# Mutating a minibinder against a DUF1249 domain-containing protein

The starting design was a helical minibinder of 93 residues, set against a DUF1249 domain-containing protein. All structures and binding outcomes here were computed, and none was measured experimentally.

Target sequence: MGRFEWLMGLYGENFGRLTRMFQPQVLVEGRYLSRVPGGLDLQVDVLAQHAYTVELRLSYLMIDARTGQPDPSAYVRLYRDARQAEATHCYVGRHWQDVLGLRPSVQALVGHRLRMNGFLNKWLDYLEGQGHGPHSLTDGDPSPAEKKNVACA

Starting design: MTAEEAFERLFEVLEKAAQKPDYPISYNIEESYAILKLAYEELLEEEDEEEVKELKKAFALSLMMYARQAKAEGFEELYQLYVEAYEKLKKQL

In silico complex, binder last:
Amino acid sequence: MGRFEWLMGLYGENFGRLTRMFQPQVLVEGRYLSRVPGGLDLQVDVLAQHAYTVELRLSYLMIDARTGQPDPSAYVRLYRDARQAEATHCYVGRHWQDVLGLRPSVQALVGHRLRMNGFLNKWLDYLEGQGHGPHSLTDGDPSPAEKKNVACA
Amino acid sequence: MTAEEAFERLFEVLEKAAQKPDYPISYNIEESYAILKLAYEELLEEEDEEEVKELKKAFALSLMMYARQAKAEGFEELYQLYVEAYEKLKKQL
Repeated sequence: MGRFEWLMGLYGENFGRLTRMFQPQVLVEGRYLSRVPGGLDLQVDVLAQHAYTVELRLSYLMIDARTGQPDPSAYVRLYRDARQAEATHCYVGRHWQDVLGLRPSVQALVGHRLRMNGFLNKWLDYLEGQGHGPHSLTDGDPSPAEKKNVACA
Repeated sequence: MTAEEAFERLFEVLEKAAQKPDYPISYNIEESYAILKLAYEELLEEEDEEEVKELKKAFALSLMMYARQAKAEGFEELYQLYVEAYEKLKKQL
């Protein structure tokens, strides 16, 4: 199985797991918290709802002392009609360009993408195994009628 | 126009755009170019008819994904190239 097939498999699997756990495509924009007994709280940010895509951020609430950012974290783009979920940034919430430098090789770009989406895949599996799902998600923003007033995070 | 001609036009535009240092579009284009180039190479190398069909489905999904991204970012010309490539590929399925 080639690297492209592997990457697309990760995207499909990540989409399926995210939609089973949180159904982010039906959440209003805002911040949500998912809490499970004996586990770390997970913050789920719905950053944007577009016509065909949803932009998310998943993070634990722990702050990396070196960067001042939540660690781990992942920015994810869901494509509702393609049924794919793509991790675009992981760990520090920076673009891969800042990690890889300018004009990385095709192999470096694909490798980085595989690592990010492989991490998300394992992290979501772990989160689901801990009990994160539709019943663990609580209100970060319980006012859907004021949908445009809520800034994520 | 054939599906191959549509892909070649898309790749030509992606390759040229990927050489520019425009952070928002250049960053996404370099990655999408790399992924789509890899997909096309895997498709050309595969001889098992059932696997070719699965690769074409995956390739079509990635074209749809990047079309949606281009549209969301307001890159209408690139959006249309992705859609055209998608439509031609989908007719082979």

Binder helices 2 and 3 made most of the contacts. Binder I35, L38, A39, E42, A58 and S62 surrounded target F4, while binder A34 lay against target V106 and L109. Binder M65 rested on target Y11 and Y79, and binder E31 and R68 formed salt bridges with target R113 and D81, respectively. Each mutant was made from the best design so far, called the parent, and compared with it. All mutations were in the binder.

Mutant 1. With E to P at position 49, L to A at 61 and M to L at 64, predicted binding came out stronger than the parent's. All three lay in helix 3. The smaller A61 met target Q84 instead of A82, L64 kept methionine's contacts with target D81 and A82, and position 49 had no lasting contact either way. Binder E42 also lost its close approach to the like-charged target E5, possibly easing repulsion. No single mutation could be credited, and all three were carried forward.

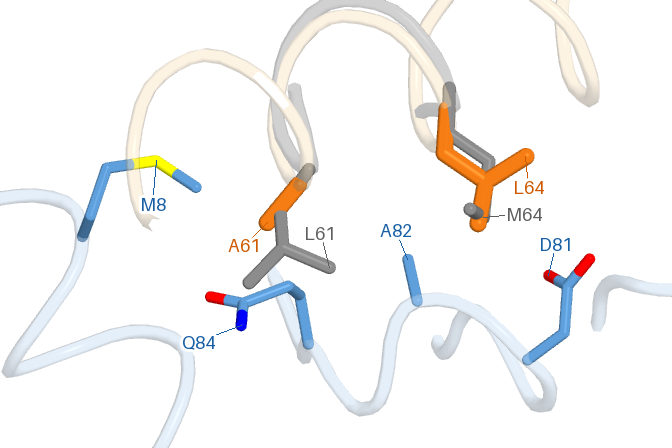
L to A at 61 and M to L at 64 near target M8, D81, A82 and Q84, with old side chains gray, new ones orange and target residues blue. Here and below, any dashes link polar atoms that lie close in one sampled model; the text counts only contacts that most of the models share.

Mutant 2. For E to L at position 42, E to P at 51 and R to Y at 68, the prediction was much worse binding. The binder could no longer be placed reliably. In the parent, binder E42 had hydrogen-bonded to the backbone of target R3 and F4, which a leucine side chain cannot do, and tyrosine lacked the charge for R68's salt bridge. Proline might also have disturbed helix 3.

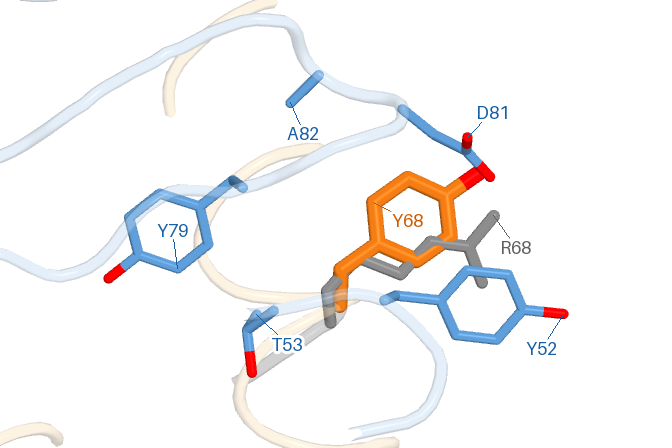
R to Y at 68, with target Y52, Y79, D81 and A82.

Mutant 3. After A to S at position 39, Q to S at 69 and A to F at 72, predicted binding deteriorated sharply. Binder S39 still lay against target F4, but S69 only grazed target R77, where glutamine had packed. Binder F72 reached target H50, a new contact. These modest shifts did not explain so large a decline, and the parent was kept.

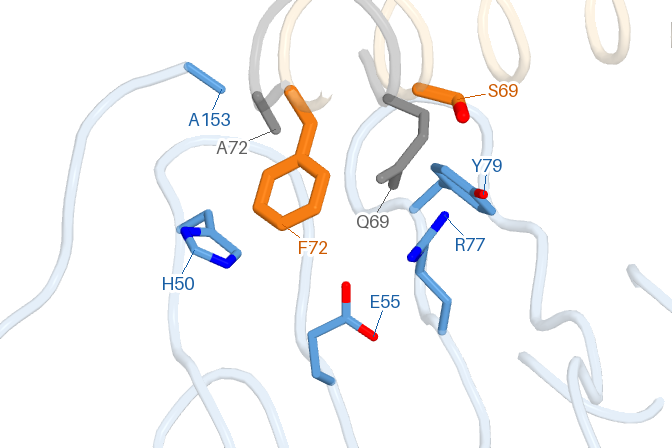
Q to S at 69 and A to F at 72, with target H50, R77 and Y79.

Mutant 4. Carrying E to Y at position 30, E to N at 42 and F to Y at 59, the modelled complex appeared far less stable than the parent's. Binder Y30 gained packing and a backbone hydrogen bond at target P104, and position 59 still only brushed target F4. The shorter N42 lost glutamate's hydrogen bonds to the target backbone, the likeliest cost.

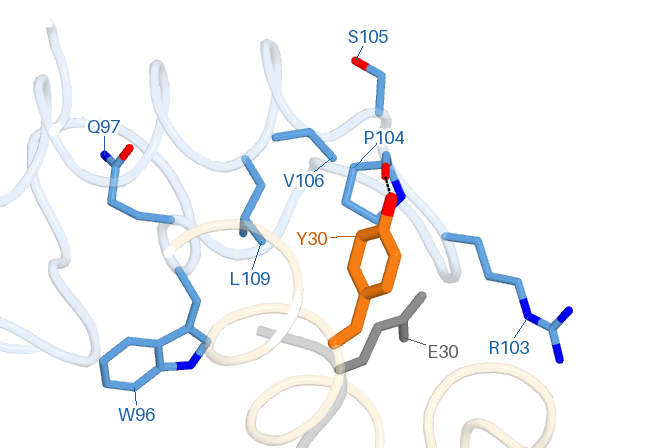
E to Y at 30, with target W96, R103, P104 and L109.

Mutant 5. Together, I to L at position 35, M to V at 65 and R to V at 68 were predicted to be highly unfavorable for binding. No dependable binding arrangement emerged. Binder I35 had touched target F4 and R113, and the long M65 and R68 had covered target Y11, Y52 and Y79 between them. Valine, short and uncharged, probably could not replace that reach or the pairing with target D81.

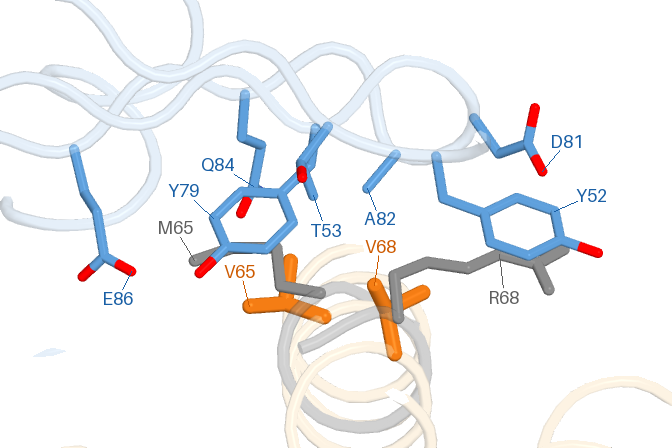
M to V at 65 and R to V at 68, with target Y52, Y79, D81, Q84 and E86.

Mutant 6. With A to M at position 34, E to A at 42 and S to G at 62, predicted binding came out weaker. Binder M34 added target S105 to its contacts, but A42 let go of the target and G62 retained only a glancing touch on target M8. Binder L38 also lost target F4 and V110, suggesting that the grip around F4 had loosened.

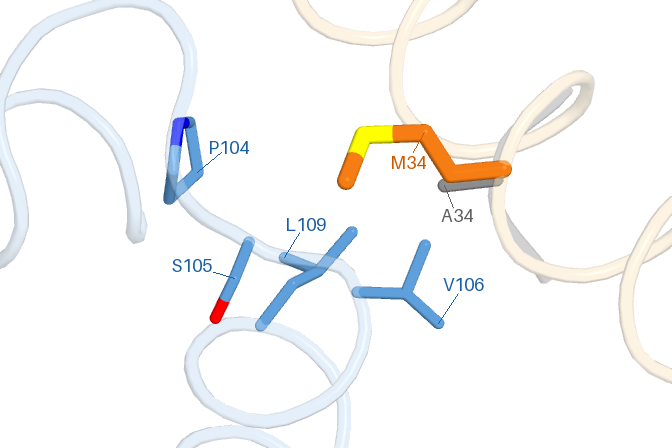
A to M at 34, with target P104, S105, V106 and L109.

Mutant 7. For I to V at position 35, E to K at 51 and L to R at 55, the prediction was much worse binding. The charges looked better matched: binder E51 no longer sat near target E5, and R55 formed a salt bridge with E5. However, V35 exchanged target R113 for L7 while keeping F4, and binder A58 lost target M8. Altered packing may have outweighed the new charge pair.

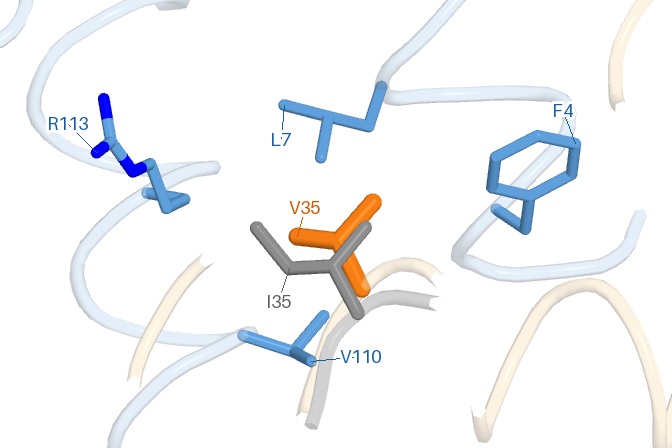
I to V at 35, with target F4, L7, V110 and R113.

Mutant 8. After R to Q at position 68 alone, predicted binding deteriorated. Glutamine preserved the packing on target Y52, Y79 and D81, but offered D81 a neutral hydrogen bond in place of a salt bridge. This suggested that the positive charge itself mattered, consistent with mutants 2 and 5.

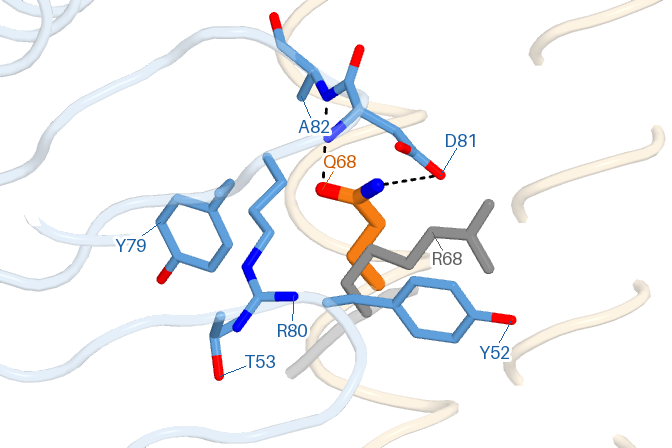
R to Q at 68, with target Y52, Y79 and D81.

Mutant 9. Carrying only A to M at position 34, the modelled complex appeared more stable than the parent's. Methionine kept alanine's contacts with target V106 and L109 and extended to W96, its flexible, nonpolar chain plausibly filling that hydrophobic patch better. Nearby, binder Y27 gained target H95, and binder E30 gained target W96 and Q97. The decline in mutant 6 therefore probably came from its other mutations. This mutant became the parent.

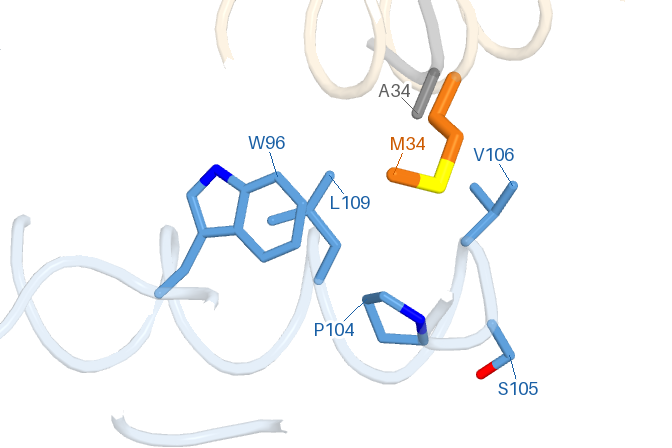
A to M at 34, with target W96, V106 and L109.

Mutant 10. L to Q at position 55 was predicted to be unfavorable for binding. Leucine had packed against target E5, whereas glutamine scarcely reached it. Binder E42 lost a hydrogen bond to the E5 backbone, and binder A58 lost target F4. Even beside a charged residue, nonpolar packing seemed preferable, in keeping with the arginine tried in mutant 7.

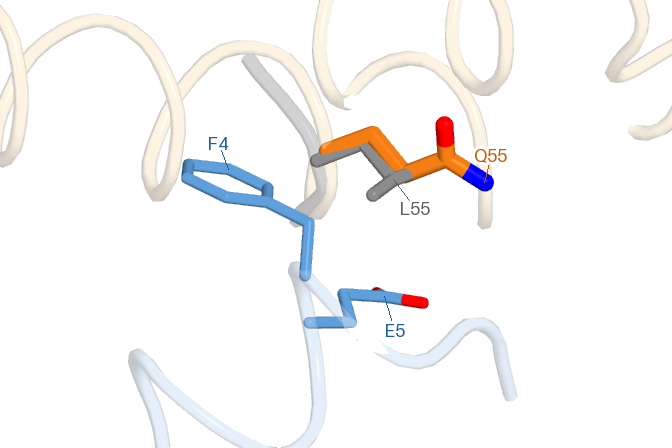
L to Q at 55, with target F4 and E5.

Mutant 11. With Y to K at position 27, E to K at 51 and S to G at 62, predicted binding came out weaker. The binder's tyrosine had lain across target H95, W96 and Q97, while lysine merely skimmed target G101. Binder G62 gave up serine's packing on target F4 and M8. Either loss could have outweighed removing the like charge near target E5.

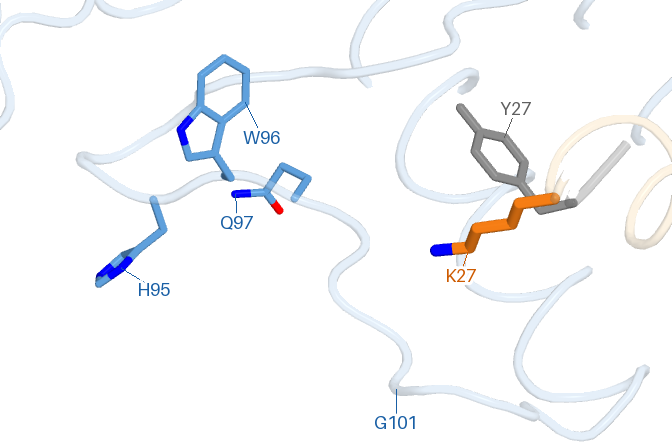
Y to K at 27, with target H95, W96, Q97 and G101.

Mutant 12. For I to F at position 35, A to W at 39 and L to W at 64, the prediction was much worse binding. The binder's placement became uncertain. Positions 35 and 39 already touched target F4, and 64 touched target D81 and A82, so the large rings probably crowded occupied space.

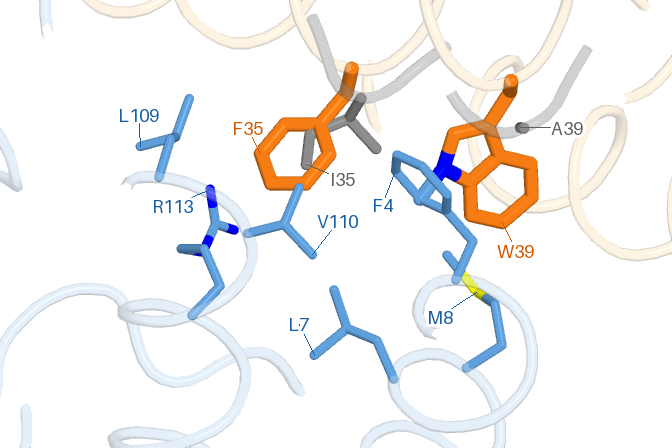
I to F at 35 and A to W at 39, with target F4, L7, M8 and L109.

Mutant 13. After A to G at position 39, A to L at 72 and K to E at 91, predicted binding improved. Binder L72 reached target H50, T53 and A153, where alanine had made no lasting contact. Binder G39 largely withdrew from target F4, while binder F59 settled against F4. Position 91, in helix 4, stayed off the interface. The added leucine packing was a plausible but untested cause, and all three mutations were carried forward.

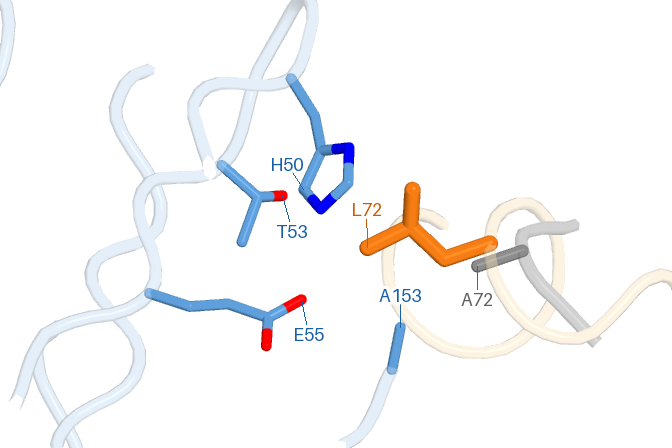
A to L at 72, with target H50, T53 and A153.

Mutant 14. Carrying A to Q at position 18, the modelled complex appeared about as stable as the parent's. This helix 1 alanine had only grazed target R103, and glutamine made no persistent contact, so the position seemed peripheral. The parent was kept.

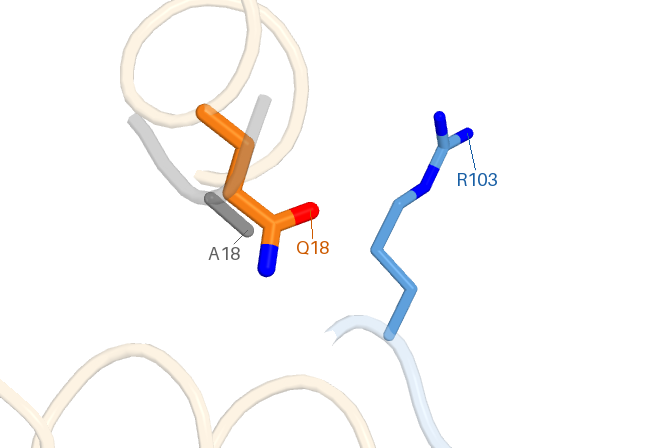
A to Q at 18, with target R103.

Mutant 15. L to F at position 38 was predicted to be neutral for binding. Phenylalanine touched the same target residues as leucine: R3, F4, V106 and V110. Binder Y27 lost its contacts while binder S26 and N28 gained some, perhaps an even trade. Leucine was retained.

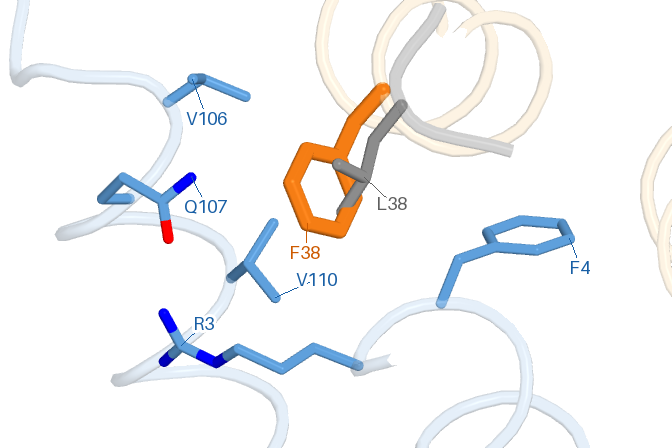
L to F at 38, with target R3, F4, V106 and V110.

The best design overall was mutant 13, which also carried the mutations of mutants 1 and 9. Its interface was modelled with confidence, and it was predicted to bind far better than the starting design.

Final design: MTAEEAFERLFEVLEKAAQKPDYPISYNIEESYMILKLGYEELLEEEDPEEVKELKKAFAASLLMYARQAKLEGFEELYQLYVEAYEKLKEQL

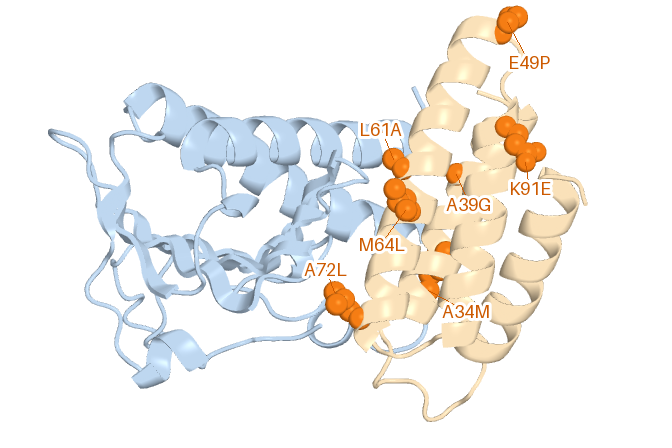
The whole final complex, with the target pale blue, the binder pale orange and side chains that differ from the start as orange spheres.

The predictions favored a binder that enclosed target F4 with I35, L38 and F59, kept position 39 small, and held the neighboring target backbone with E42. Position 38 accepted leucine or phenylalanine. Single mutations gave the clearest preferences: methionine at 34 for the patch around target V106 and L109, leucine at 55 against target E5, and positively charged arginine at 68 for target D81. Less directly, the predictions supported binder Y27 beside target W96, M65 on target Y11 and Y79, and L72 near target H50. They argued against crowding target F4 with tryptophan, reducing binder S62 to glycine, replacing binder E42, or sacrificing packing to improve charge pairing, although most of those warnings rested on mutations tested in combination.